Mutational analysis of a minibinder against dephospho-CoA kinase

The target is dephospho-CoA kinase from Massilia.

Target sequence: MSFTPPKILVLTGGIGSGKSTFARAFEALGVPCIDADALARTVHQDPAHPATMQIARAFPHAMAPDGSLARGTLRSVFAPDPAANETLKRILRPAVLALANDWTRSQQATYVVWESALAMDQALPAARVLVVDTSDQNRAARIALRNPDWSGAQVASIIAMQLPRADYLARADDVVENDGTLDDVRALTLQLHHRYTDLWS

Starting binder sequence: MSEEDKPSISVEEEEVEEDGEEYVIVTLEARYKGKTEKHTYKMDLEQEDEFEGSPKYVVFLDGKKVTKNPSTGEVEVEE

Predicted complex (target, then binder):
């Protein structure tokens, strides 16, 4: 008897796309889902992880006393320094992928979902990439609702910071539009689920 | 020396903890031709992940789009 590891569906979309709504709908159908961005935090907040120790050797100023990355250093040390940021990514990426792959191999499912806002930054081992697309109007509305203290200008600015819609779509194997109700999301997710189960079974 | 009014965007971040909740405050300040636009974003960890994935910084200043490439530091203005 041989066991085939689950196929990996990468689920992504720009800020305000509502991709988490689709992730929850997949979970409701029994599909295991993991937040790949949260795994990176798991690594750099563990002082004993070899990747965290490598970060500490390269960037001792960014570390908390217990050997974890200090809170906020991703933004204060790495974001303004492209070379430092690339070094951080080179250290973290293999560790994150190892954790995500170990988790994936432990699942008893035809496929799993890796939810990631950062999926466009790296070559992930996806069998397929699913992009959640939405209108600019709905995107802005979702961001404003979540962030009542942000002005309309702030919302427009943060949307403009994202990858162009065309770049997301160019990477997509599948696209779903999130411009309807929660019932629409559930129906679309069920259709996708049947397709992926058929494709990978 | 005499400065042409070069466009700029400064990016600053501050880690804040209030009532047991952790936030990051990101401040973007654009300057161009004597005008300034400042945007302050209080972000939770999920929003910070989404913002970290941004390939550029953008501030709309006086109806113009000011864009900074964080990898090169280059700033441009779309009139």
């Amino acid at each position: 008897m041989s066991f085939t590891p689950p196929k990996i569906l990468v689920l992504t979309g720009g800020i305000g796309s509502g991709k988490s709504t689709f992730a929850r709908a997949f979970e409701a159908l029994g599909v295991p889902c993991i937040d790949a961005d949260a795994l990176a935090r798991t690594v750099h907040q563990d002082p004993a992880h070899p990747a965290t120790m490598q970060i500490a050797r390269a960037f001792p100023h960014a570390m908390a006393p217990d050997g974890s990355l200090a809170r906020g250093t991703l933004r204060s040390v790495f974001a303004p320094d492209p070379a430092a940021n690339e070094t951080l990514k080179r250290i973290l990426r293999p560790a994150v992928l190892a954790l995500a792959n170990d988790w994936t191999r432990s699942q008893q499912a035809t496929y799993v979902v890796w939810e990631s806002a950062l999926a466009m930054d790296q070559a992930l081992p996806a069998a397929r990439v699913l992009v959640v697309d939405t209108s600019d109007q709905n995107r802005a509305a979702r961001i404003a609702l979540r962030n009542p203290d942000w002005s309309g200008a702030q919302v427009a600015s943060i949307i403009a910071m994202q990858l162009p819609r065309a770049d997301y779509l160019a990477r997509a194997d599948d696209v779903v539009e999130n411009d309807g109700t929660l019932d629409d999301v559930r129906a679309l997710t069920l259709q996708l689920h049947h397709r992926y189960t058929d494709l990978w079974s | 020396m005499s400065e042409e009014d070069k466009p700029s965007i400064s990016v600053e971040e501050e880690e804040v903890e209030e009532d047991g909740e952790e936030y990051v405050i990101v401040t973007l300040e654009a300057r161009y031709k004597g005008k300034t636009e400042k945007h302050t974003y209080k972000m939770d960890l999920e929003q910070e992940d989404e913002f970290e994935g941004s390939p550029k910084y953008v501030v709309f200043l006086d109806g113009k789009k000011v864009t900074k490439n964080p990898s090169t530091g280059e700033v441009e203005v779309e009139e």

All structures here are modelled, and every effect on binding is a prediction, not a measurement.

The first mutant changes binder Glu17 to Pro and Tyr41 to Asn. Glu17 forms a salt bridge with target Arg71, while Tyr41 lies against target Trp150, Gln154 and Ile158 and hydrogen-bonds to the Gln154 backbone. The mutant is predicted to bind far more weakly, and the starting design remains the baseline. No reliable binding orientation emerges. Asparagine probably cannot cover the surface that the ring buries, and proline may also disrupt its strand.

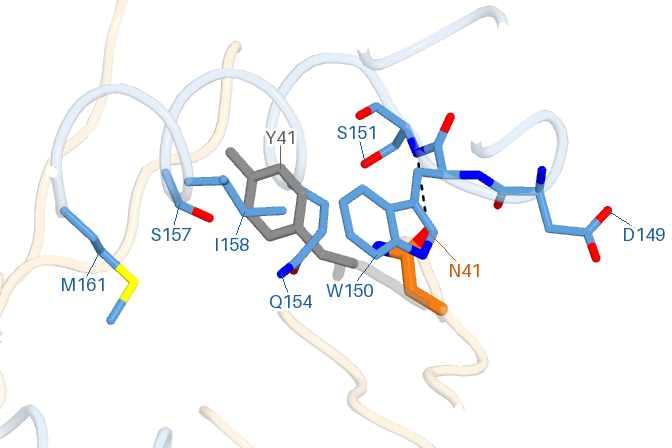
Binder Tyr41 (gray) to Asn (orange), with target residues including Trp150, Gln154 and Ile158 in blue. Each close-up shows one of several predicted models, with close polar atoms joined by dashes; the text follows the consensus of the predictions, so the two can differ.

In the binder's first helix, the next mutant changes Glu50 to Ala and Glu52 to Phe. Glu50 rests on target Ile15, and Glu52 only grazes target Leu74, Arg75 and Leu118. This pair outperforms in silico and becomes the baseline. Ala50 keeps the Ile15 contact, while Phe52 settles against Arg75 and Leu118. Both mutations remove charge from beside hydrophobic target residues, so either could explain the gain.

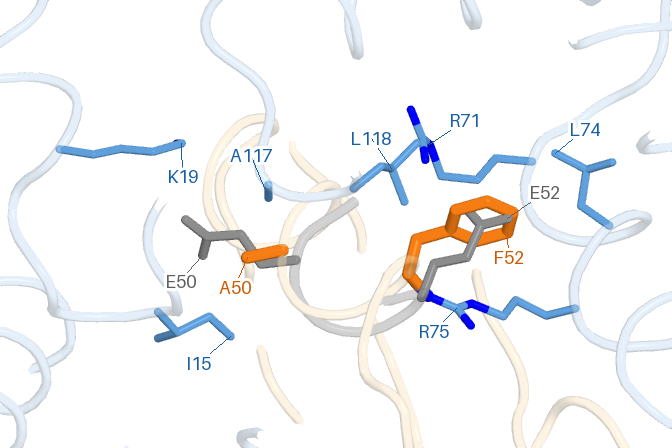
Binder Glu52 to Phe and Glu50 to Ala, with target Ile15, Arg75 and Leu118.

Binder Gln47 to Ser is then paired with Ser71 to Pro. Gln47 touches target Arg146 and hydrogen-bonds to target Asn147, whereas Ser71, in a loop, scarcely reaches target Pro82 and Lys89. The model rates this mutant much less likely to bind, and it is dropped. Pro71 meets Pro82, but Ser47 holds no consistent contact, suggesting that serine is too short to replace glutamine here.

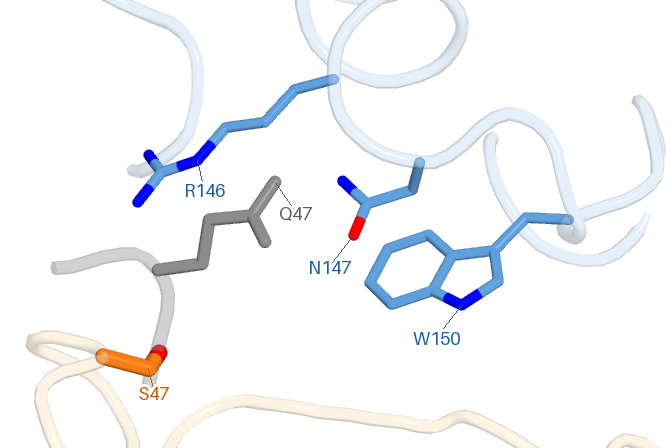
Binder Gln47 to Ser, with target Arg146, Asn147 and Trp150.

Two mutations in the binder's strands follow, Glu13 to Trp and Val58 to Gln. Glu13 forms a salt bridge with target Arg75, and Val58 sits against target Ala160 and Met161. The mutant underperforms the baseline by a wide margin in silico. Trp13 touches target Arg75 and Ala79 but offers no opposite charge, Gln58 makes little contact, and binder Phe60 loses target Ser157 and Ala160. A polar side chain at position 58 may loosen this largely nonpolar patch.

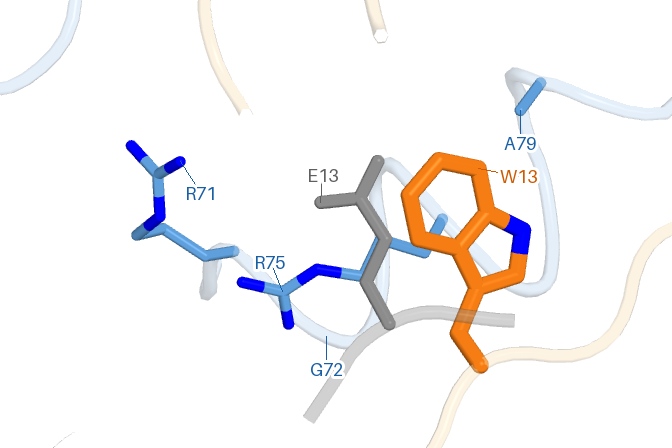
Binder Glu13 to Trp, with target Arg75 and Ala79.

Another mutant takes binder His39 to Phe and Ala50 back to Glu. His39 contacts target Ala153 and Gln154, and Ala50 contacts target Ile15. It is expected to be a much weaker binder and is set aside. Phe39 spreads across target Trp150, Gln154, Ser157, Ile158 and Met161, and Glu50 gains a hydrogen bond to target Tyr168. However, the binder shifts, and its Thr40 and Tyr41 lose their hydrogen bonds to Gln154. The new ring may compete for the surface that Tyr41 occupies.

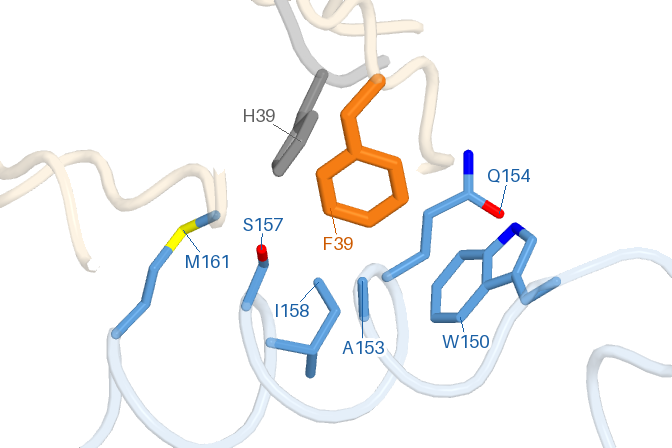
Binder His39 to Phe, with target Trp150, Ala153, Gln154 and Ile158.

At the edge of the interface, binder Lys68 to Gln accompanies Pro70 to Val. Lys68 brushes target Pro80, and Pro70 brushes target Ala79 and Asn85. The mutant is predicted to bind more tightly, and both mutations are carried forward. Gln68 has no persistent contact and Val70 only skims Ala79 and Pro80, so local contacts do not explain the gain. The effect may be indirect, since binder Leu28 and Ser54 now reach target Met161, and binder Tyr57 meets target Arg75.

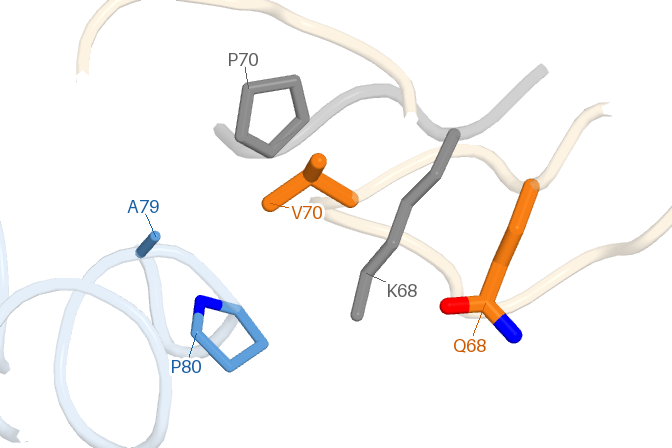
Binder Pro70 to Val and Lys68 to Gln, with target Ala79 and Pro80.

On this baseline, binder Tyr41 to Phe is combined with Gln47 to Leu. Tyr41 hydrogen-bonds to the backbone of target Gln154, while Gln47 bonds to target Asn147 and touches target Ile15 and Arg146. Far weaker binding is predicted, so neither is kept. Phe41 still covers target Trp150, Gln154 and Ile158, and Leu47 lies against Ile15 and Trp150, but both hydrogen bonds are gone. Nonpolar contact alone appears insufficient at one or both positions.

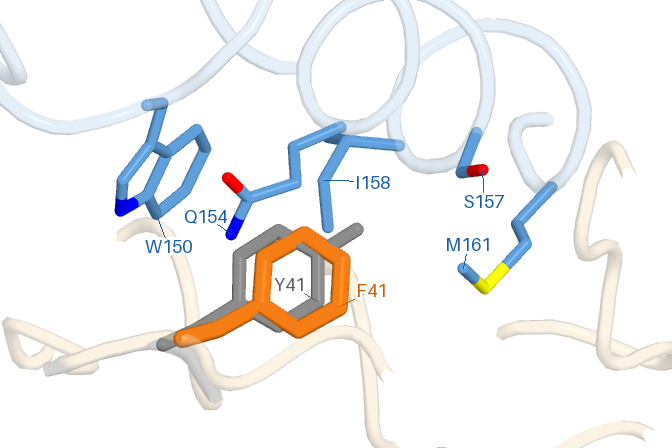
Binder Tyr41 to Phe, with target Trp150, Gln154 and Ile158.

The next pairing is binder Tyr41 to Gln and Lys65 to Trp. The tyrosine ring lies on target Trp150, Gln154 and Ile158, while Lys65 has only marginal contact with target Ala160. By the model, this mutant is far less likely to bind than the baseline. It cannot be placed reliably on the target. The same happens in the mutant carrying Asn41, which suggests that an amide cannot stand in for the aromatic ring.

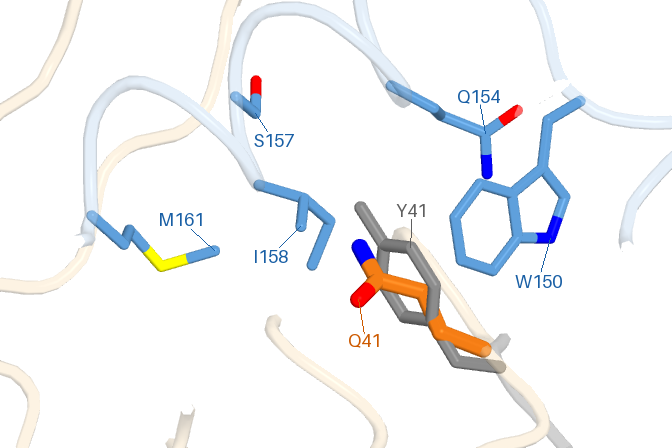
Binder Tyr41 to Gln, with target Trp150, Gln154 and Ile158.

Binder Phe52 to Tyr comes with Lys56 to Asn. Phe52 now contacts target Arg71, Leu74 and Leu118, and Lys56 leans on target Met161. The mutant performs about equally in silico, and the baseline stays. Tyr52 lies against target Leu74, Arg75 and Leu118, while Asn56 nearly loses Met161. The site apparently accepts either ring, and the lysine's contact seems dispensable.

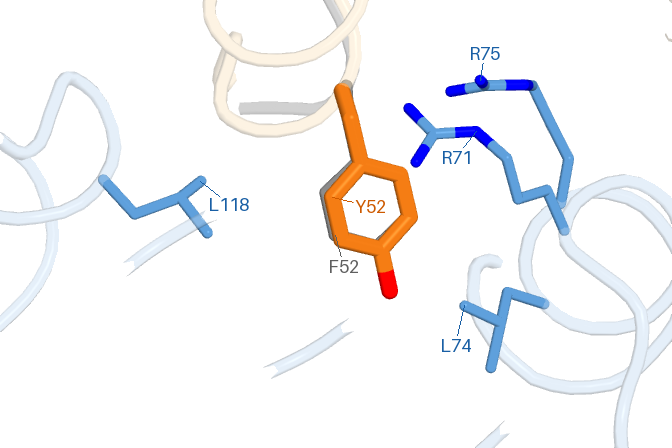
Binder Phe52 to Tyr, with target Arg71, Leu74, Arg75 and Leu118.

The following mutant changes binder Asp49 to Glu and Ser71 to Thr. Asp49 forms salt bridges with target Arg41 and Arg71, close to the like charges of target Asp35 and Asp37. Ser71 lightly touches target Ala79 and Pro80. The result is expected to be a weaker binder and is not retained. Glu49 keeps Asp37 and Arg41 but loses Arg71, and Thr71 meets target Pro82. The shorter acid may fit better between the target's arginines.

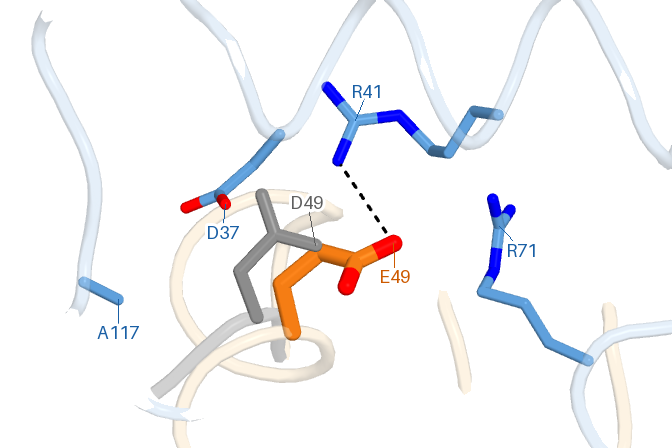
Binder Asp49 to Glu, with target Asp37, Arg41 and Arg71.

Next come binder Glu13 to Lys and Ala50 to Leu. Glu13 touches target Gly72 and pairs with target Arg75, while Ala50 rests on target Ile15. In silico, the mutant falls far below the baseline. Lys13 remains against Arg75 without the salt bridge, and Leu50 keeps Ile15 while binder Gln47 loses it. Repulsion from the arginine and crowding by leucine are both plausible causes.

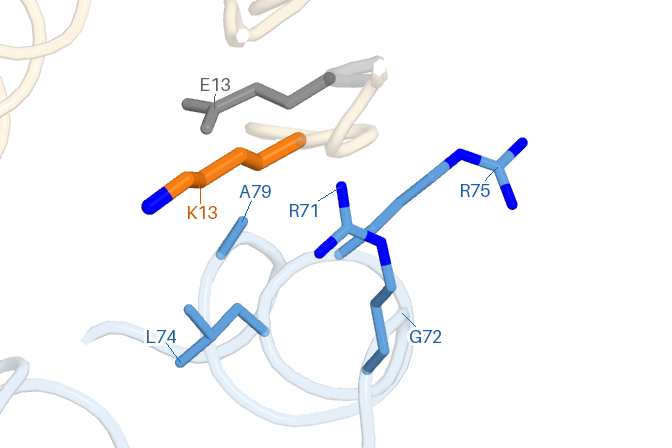
Binder Glu13 to Lys, with target Gly72 and Arg75.

Binder His39 to Glu is tested alongside a return of Val70 to Pro. His39 lies against target Ala153 and Gln154, and Val70 skims target Ala79 and Pro80. This mutant is predicted to bind much more weakly and is discarded. Glu39 hardly reaches Gln154, Pro70 only brushes Ala79, and target Arg75 loses its hydrogen bond with binder Phe51 and its contact with binder Tyr57. Lost packing at position 39 or a stiffer loop could be responsible.

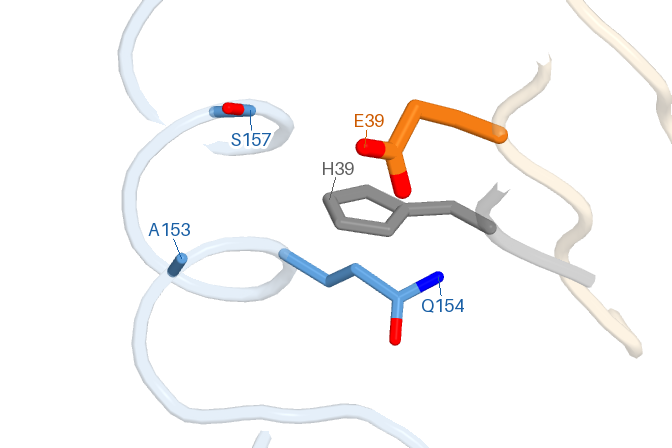
Binder His39 to Glu, with target Ala153, Gln154 and Ser157.

Two binder lysines are then mutated, Lys42 to Arg and Lys56 to Ala. Lys42 is at the fringe of target Asn147, Asp149 and Trp150, and Lys56 contacts target Met161. Predicted binding is essentially unchanged, and the baseline stands. Arg42 stays peripheral, and Ala56 makes little contact with Met161, again suggesting that a long side chain is unnecessary at position 56.

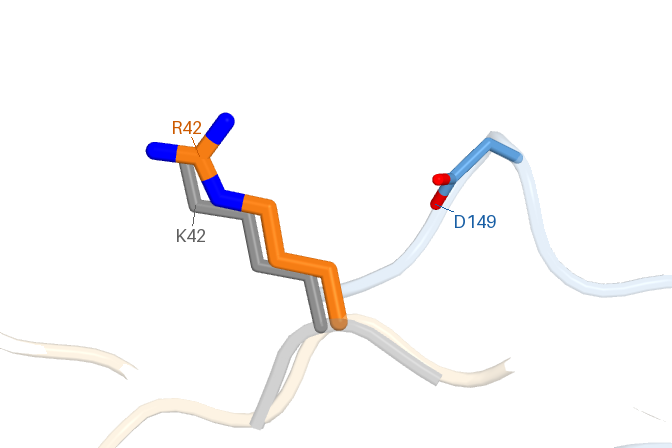
Binder Lys42 to Arg, with target Asp149.

Another combination is binder Glu48 to Ala with Phe52 to Tyr. Glu48 forms a salt bridge with target Arg71, which Phe52 touches along with target Leu74 and Leu118. The model finds this mutant about as likely to bind as the baseline, which is retained. Ala48 still contacts Arg71, while Tyr52 sits against target Leu74, Arg75 and Leu118 and makes a backbone hydrogen bond to Arg75. Either the salt bridge matters little or the new contacts offset its loss.

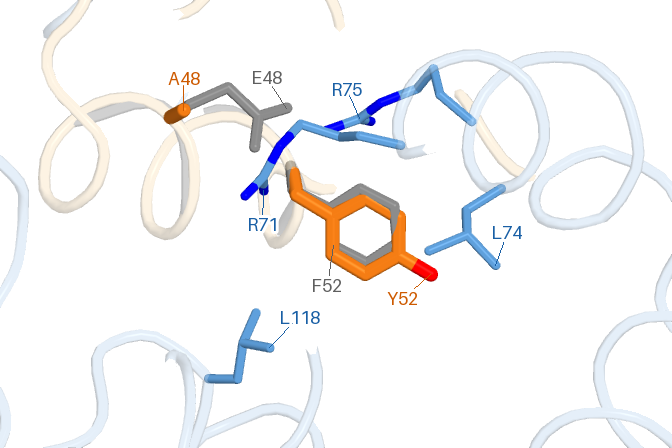
Binder Phe52 to Tyr and Glu48 to Ala, with target Arg71, Leu74, Arg75 and Leu118.

Binder Gly53 to Ala is paired with Tyr57 to Asn. Gly53, in the first helix, has no lasting target contact, and Tyr57 lies against target Arg75. The mutant is expected to be a stronger binder and becomes the baseline. Ala53 reaches target Ala117 and Leu118. Arg75 now hydrogen-bonds with binder Asn57 and the backbone of binder Ser54 and Lys56, giving up its salt bridge to binder Glu13. Alanine may fill a small gap and steady the helix, while asparagine may help seat the arginine, but their contributions cannot be separated.

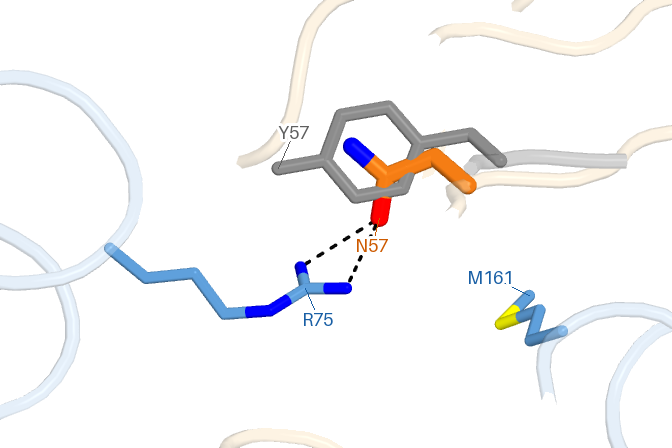
Binder Tyr57 to Asn, with target Arg75 and Met161.

This mutant is the best design overall. It carries Glu50 to Ala, Glu52 to Phe, Gly53 to Ala, Tyr57 to Asn, Lys68 to Gln and Pro70 to Val. Its interface is modelled with confidence, and it is predicted to bind far more tightly than the starting design.

Final binder sequence: MSEEDKPSISVEEEEVEEDGEEYVIVTLEARYKGKTEKHTYKMDLEQEDAFFASPKNVVFLDGKKVTQNVSTGEVEVEE

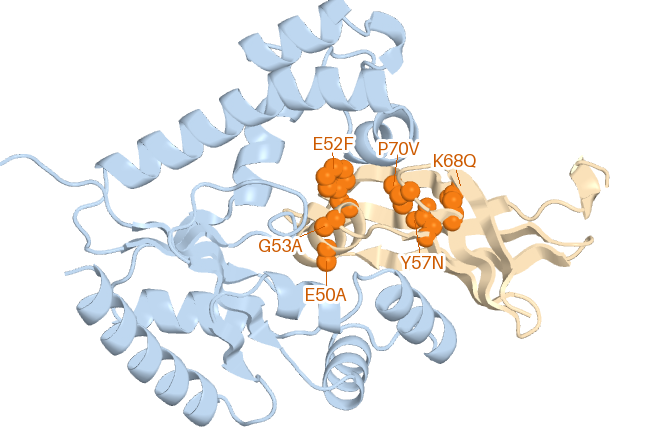
The final complex, with the target pale blue, the binder pale orange and side chains that differ from the start as orange spheres.

The predictions favor a binder that combines nonpolar packing with well-placed hydrogen bonds, although paired mutations leave each positional preference an inference. Against the target surface from Trp150 to Ile158, they favor binder Tyr41, with both ring and hydroxyl, and His39 beside it. Binder Phe51 and Val58 provide nonpolar cover for target Met161. The binder's helix fares best with Gln47 reaching target Asn147, the short acid Asp49 between target Arg41 and Arg71, a small Ala50 on target Ile15, and Phe52 or Tyr52 on target Leu118, where Ala53 also fits. Target Arg75 is favorably held by binder Asn57 and nearby backbone, and then seems to need no salt bridge.

Binder positions 42, 48 and 56 appear tolerant, while Gln68 and Val70 are favored together without a clear structural reason. In the binder, the predictions argue against replacing Tyr41, His39 or Gln47, lengthening Asp49, placing bulk or charge at position 50, making position 58 polar, or putting a positive or bulky residue at position 13.